# Mutating a minibinder against cell division cycle protein 123

The target is cell division cycle protein 123 from Sordariomycetes.

Target sequence: MKLTEINYREVERALKTPNQTEFNTSFHSAEEAPDLTRPSEAPVSFKRWLPVILSLRNTTSSAPPVQTITLSKSQARLLLKTAEGSIQTGTLNRMYAEDIAEEITPLLQSQLVFPPEGLFLRLAACSPKDGAHLTRGKIAMNTVQEIILRIVTSVRARNALHNSLEAGEETFDLFFLPFDERMSSDQEYRVFCPPGGRRITAVSQYQWHKGWRYGDRHIDLRKEKANTILSGIAAVHKCILEDLDEEDELDKLLLQQGFSFDVFFDAGTEACELVELNGFGVRSSCGSCLFQWVKDREQLYGGTNELEFRVAI

Starting binder sequence: SEEEDQQKADQLEALIDRLAKVYMEDGDALDDEDRDILSYLISALDALRRAGNARADRLYNRVENIFFR

Predicted structure:
């Protein structure tokens, strides 16, 4: 493992440059990478990897580790109709409020258990994080009203439901997880696995725009911490690979394209927990953090002999 | 018009830059006013990209990469 310590002043300079292209790049054009295509995101769906995520999660919540609510096609269409006006106003569209109260509210109210920390919502394709908050500043949801508002005012949720309906899906899953206050972006790392998927070539602190959490320690202690984090990352990577079905077309595509994954490092246990999988590649939607997809293509695609771990100091 | 779409995209890009700076400087957090601005950005960019605007598609993905992972 090669620990590369980026001078934070370089990061700070890039942050002051409008539309900077030195760090955390994504979505490079065909002109920038004519030999590469945009990878499919189907292999990294949240639903596919949720069992692995849960198996690695160290939670003590009183609620189940996941609660799945399945919408019917008519219920999904009701949410879409409601969203048309709700997104624009940031409030529940009154034209559909009685239908929501009759068809959606009882479904959620009867099935969900709300822990004291509240719930976090995912659809298979996204979290509706762009949706309105009933209580200002409150991210976690403790009531059905908060959930409904978040969904119907979210462009991301509307597009996910619309796309699933257009694809002919018959059921639509909502995944509710206990809100996890431990999760912090300064303890997250992005891990890069090039085509083949069985090798890690690069790791970056996820919060690329800040100094590394362990950056004020002596160099020997910084290298020791990076090795500890990497051991946790390797364990998560092994779990991902062990869950692959080599007969499954999407799992085969995951390996063929490569993938990235994000981990949370728990300083108390010194273990990593899987957060999610993302695409890999110069033309992917995946942000490169302290790497740059074009400049660092050789390292990211495995053209070097050694994994590179980047932090800003 | 194409000129109006370009001007709109310019305005949205400048707003992304300002909001991203606040978000990154403030520990990956936004206050409620800035969160309302983020919701507006997502909605405006989505409308333009669904109309076929390639620049809006790239800006939408930039917002996703900064604020939502």

Every structure and every effect on binding described here comes from computation, not from experiment.

## Round 1: E64→Q

Is E64→Q, in binder helix 3, enhancing, neutral or detrimental for affinity?

Prediction: Detrimental. E64 forms a salt bridge with target R156. Glutamine still touches that arginine and hydrogen-bonds to it, which suggests that the negative charge is what matters. Backbone hydrogen bonds from binder M24 and E25 to target K210 also disappear. The starting design remains the reference, the best design so far, on which each new mutation is made.

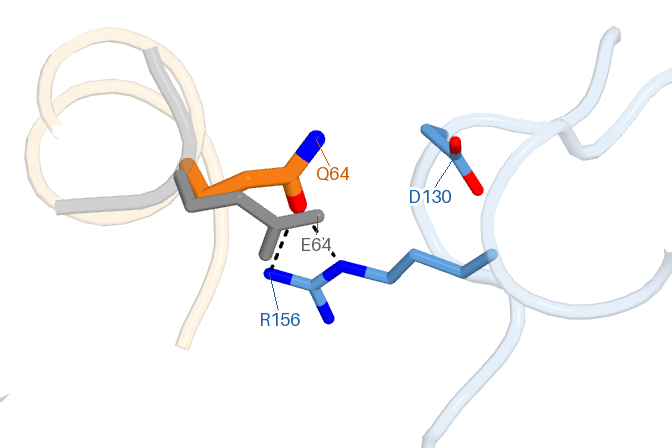
E64→Q, with the old side chain in gray, the new one in orange, and target D130 and R156 in blue. The close-ups each come from a single predicted structure, whose polar contacts are dashed; some don't hold up in repeat predictions, and the text doesn't count them.

## Round 2: D28→E

How does D28→E, in the loop after binder helix 1, affect affinity?

Prediction: There is no discernible effect. D28 hydrogen-bonds to target S185, Q207 and H209. The longer glutamate loses Q207 but keeps the other bonds and rests against H209, perhaps an even trade here. The reference keeps D28.

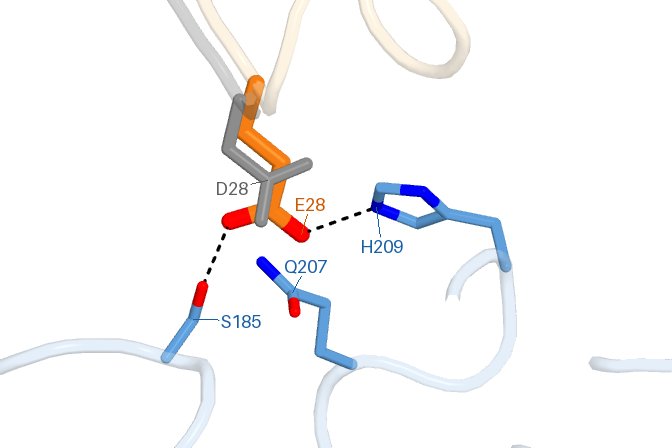
D28→E with target S185, Q207 and H209.

## Round 3: D57→E

Would D57→E, in binder helix 3, disrupt binding?

Prediction: No, it enhances binding. Neither residue holds a steady contact with the target, so local contacts do not explain the gain. Elsewhere, binder D36 and R69 gain salt bridges to target R136 and E41 respectively, and binder R62 meets target N19, while R69 loses its bridge to target E188. The E57 variant becomes the reference.

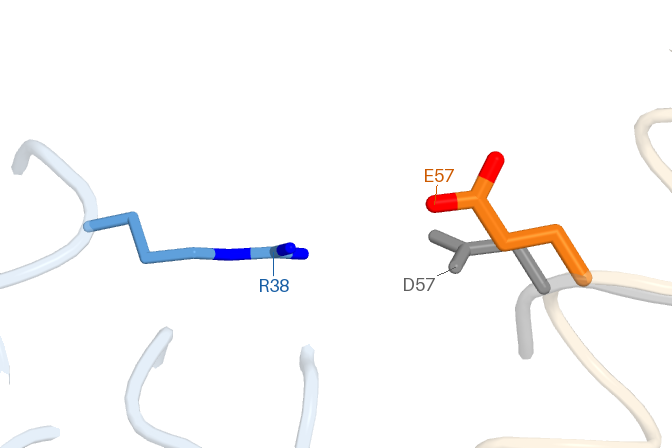
D57→E with target R38.

## Round 4: R50→N

Is R50→N, in binder helix 2, worth pursuing?

Prediction: No, it binds worse. R50 lies near target R158, so removing its positive charge might seem helpful. Yet asparagine makes no lasting target contact, and binder M24 and E25 lose backbone hydrogen bonds to target H209 and K210. Such losses may outweigh any relief from repulsion. R50 stays.

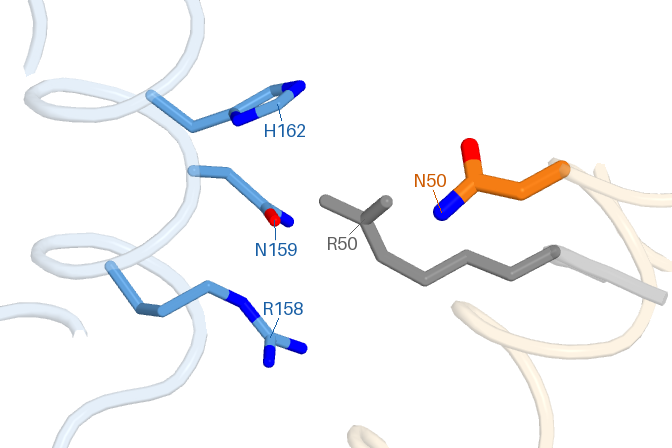
R50→N with target R158, N159 and H162.

## Round 5: N61→F

For binding, is N61→F, in binder helix 3, an upgrade or a downgrade?

Prediction: A large downgrade. N61 rests against target F27, and phenylalanine keeps that contact while also reaching target R38 and S285. However, helix 1 loses backbone hydrogen bonds to target H209 and K210, and binder D36 loses its salt bridge. The bulky ring may change how the rest of the binder sits. N61 is retained.

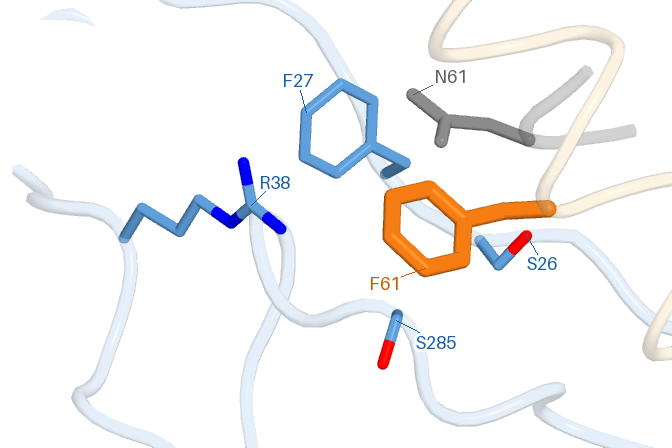
N61→F with target S26, F27, R38 and S285.

## Round 6: E25→Y

After E25→Y, in helix 1, how well does the binder bind?

Prediction: Probably less well than before. E25 makes a backbone hydrogen bond with target K210. Tyrosine instead hydrogen-bonds to target E12 and lies against it and L15. The pose shifts, and binder D28 loses its bonds to target S185, Q207 and H209, so the new patch seems to come at the expense of the loop's polar network. The reference is unchanged.

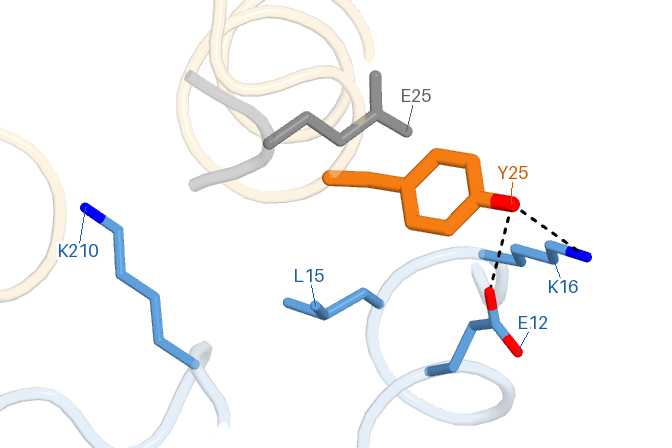
E25→Y with target E12, L15, K16 and K210.

## Round 7: D36→E

How should D36→E, in binder helix 2, be classified for affinity: enhancing, neutral or detrimental?

Prediction: Detrimental. D36 forms a salt bridge with target R136, whereas glutamate finds no stable partner. The charge is the same, so the extra methylene probably carries the carboxylate out of position. D36 stays.

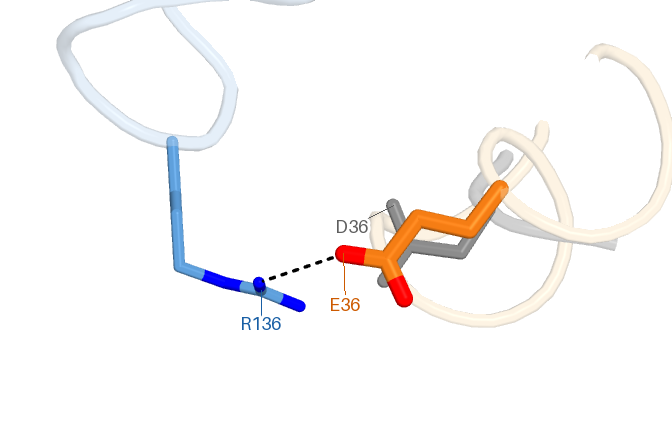
D36→E with target R136.

## Round 8: F68→Y

What does F68→Y, at the end of binder helix 3, do to affinity?

Prediction: Affinity decreases sharply. Both rings sit against target K129, D130 and R156, but with tyrosine the pose shifts. Backbone hydrogen bonds to target H209 and K210 vanish, as does the salt bridge from binder D36. A hydroxyl needs both room and a hydrogen-bond partner, and this site may be unable to accommodate it without moving the binder. F68 is kept.

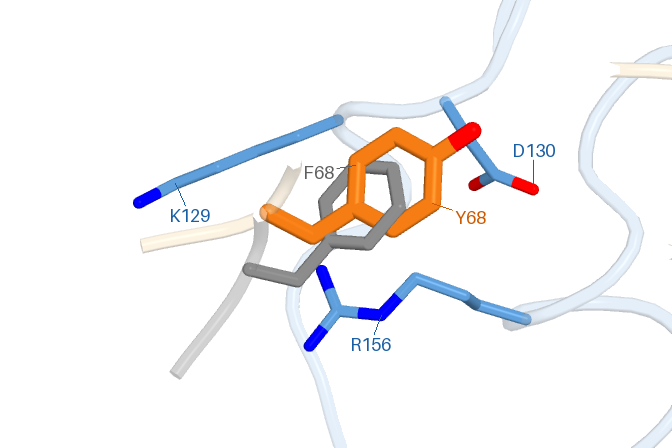
F68→Y with target K129, D130 and R156.

## Round 9: D46→E

Would D46→E, in binder helix 2, disrupt binding?

Prediction: Yes, binding is weakened. D46 touches target V155, forms a salt bridge with R158 and hydrogen-bonds to N159. Glutamate keeps none of these, and the binder adopts a different pose. The short aspartate appears to act as a closely fitted anchor, and it remains in the reference.

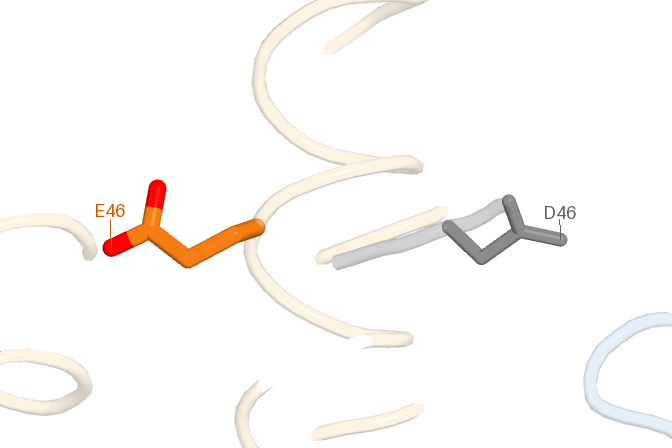
D46→E, with the old binder laid onto the new pose and no target residue near enough to draw.

## Round 10: D28→E

With E57 now in the binder, is the loop mutation D28→E worth pursuing?

Prediction: No, it binds worse. As in round 2, glutamate keeps its bonds to target S185 and H209 and gives up Q207. This time binder R69 also loses its salt bridge to target E41 and its backbone bond to target R190. The same local trade can thus be neutral or harmful, perhaps depending on how the remaining interface adjusts. D28 stays.

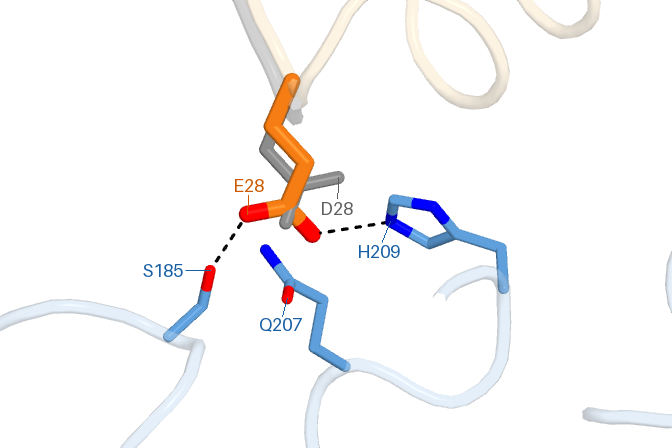
D28→E with target S185, Q207 and H209.

## Round 11: S43→L

Is S43→L, in binder helix 2, an upgrade or a downgrade for binding?

Prediction: A downgrade. Serine only grazes target I87 and V155, while leucine settles against both and Q88. A nonpolar side chain should suit I87 and V155, but backbone bonds to target H209 and K210 are lost, along with the salt bridge from binder D36. The local gain may be too small to offset changes elsewhere. S43 is retained.

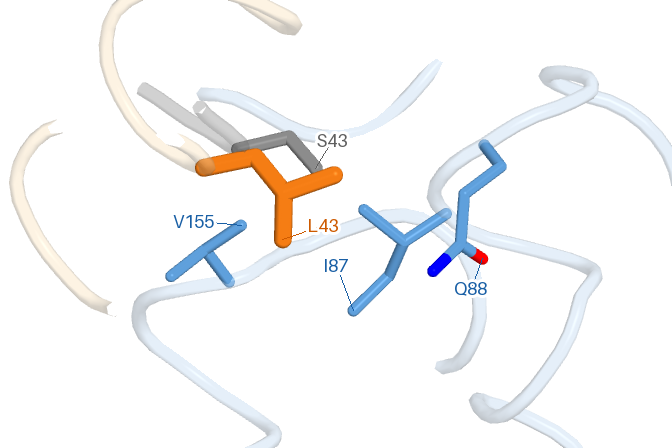
S43→L with target I87, Q88 and V155.

## Round 12: S39→R

After S39→R, in helix 2, how well does the binder bind?

Prediction: Probably far better than before. In the reference, S39 makes only glancing contact with target D130. Arginine reaches target I87 and T153 and hydrogen-bonds to the I87 backbone. Its length and hydrogen-bond donors plausibly let it span a gap that serine cannot. Binder D36 loses its salt bridge to target R136, so that bridge is evidently not essential. This variant becomes the reference.

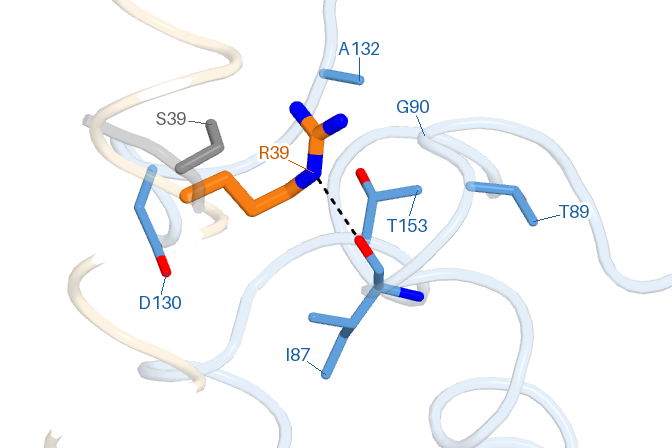
S39→R with target I87, T89, G90, D130, A132 and T153.

## Round 13: R58→K

Is the effect of R58→K, in binder helix 3, on affinity enhancing, neutral or detrimental?

Prediction: Neutral. Neither side chain engages the target steadily, and the positive charge is conserved. Binder R39 no longer lies against target I87, at no apparent cost. The reference keeps R58.

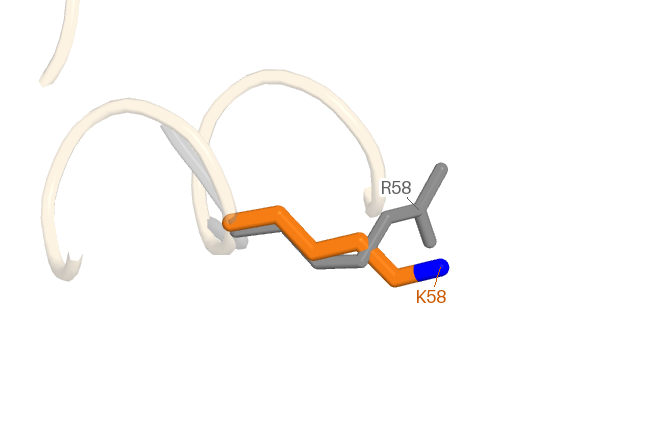
R58→K, with no target residue close enough to draw.

## Round 14: S43→L

How does S43→L affect affinity now that binder R39 sits one helical turn away?

Prediction: There is no discernible effect. Leucine again replaces serine's faint contacts with fuller ones to target I87, Q88 and V155. Meanwhile, binder E25 loses its backbone bond to target K210, and binder R69 exchanges target E41 and S285 for Y206, coming near the positive R190. In both backgrounds, the added packing seems to be offset elsewhere. S43 stays.

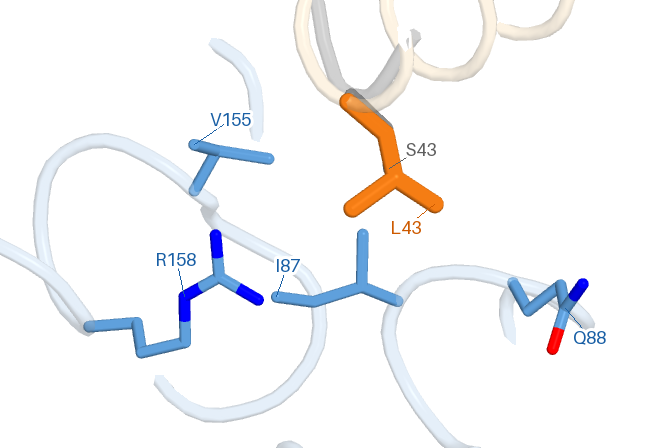
S43→L with target I87, Q88, V155 and R158.

## Round 15: D26→N

Would D26→N, in binder helix 1, disrupt binding?

Prediction: No, binding looks undisturbed. Neither aspartate nor asparagine has a persistent target partner, so this charge probably contributes little. The reference is unchanged.

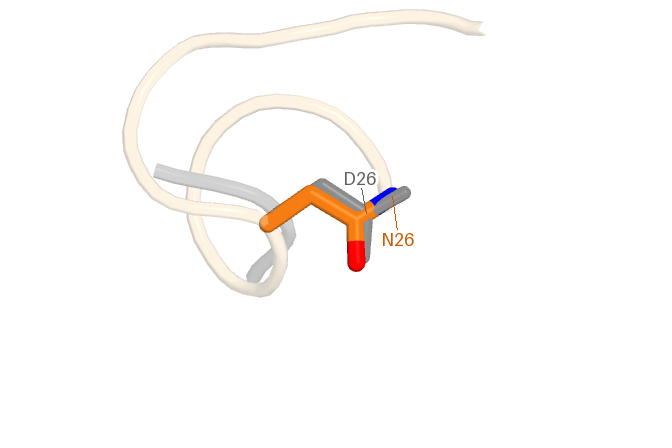
D26→N, with no target residue close enough to draw.

## The design with D57→E and S39→R

The best design carries D57→E and S39→R. It is predicted to bind far better than the starting design, and its interface is modelled with confidence.

Final binder sequence: SEEEDQQKADQLEALIDRLAKVYMEDGDALDDEDRDILRYLISALDALRRAGNARAERLYNRVENIFFR

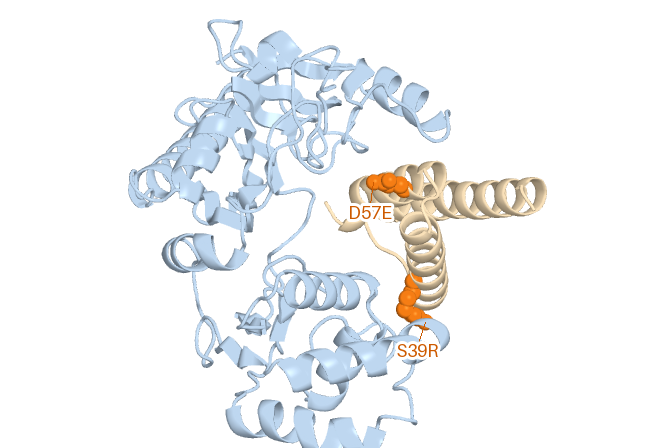
The final complex, with the target in pale blue, the binder in pale orange, and the side chains from D57→E and S39→R as orange spheres.

What does this target want from a binder? On binder helix 2, the predictions favor a long hydrogen-bond donor, R39, reaching target I87 and T153, and a short acid, D46, meeting target R158 and N159. On helix 3, they favor a negative E64 beside target R156, a compact N61 against target F27, and the hydroxyl-free ring of F68 against target K129, D130 and R156. Binder M24, E25 and D28 hold the target's Q207 to K210 stretch, with aspartate the safer choice at 28. Binder E57 and R50 are also preferred, though their own contacts do not show why.

The predictions argue against lengthening the acids at binder positions 28, 36 and 46, or placing the tested aromatic rings at 25 and 61, and they find no benefit in leucine at 43. Extra contact at one site is a poor guide when established polar contacts are lost at another.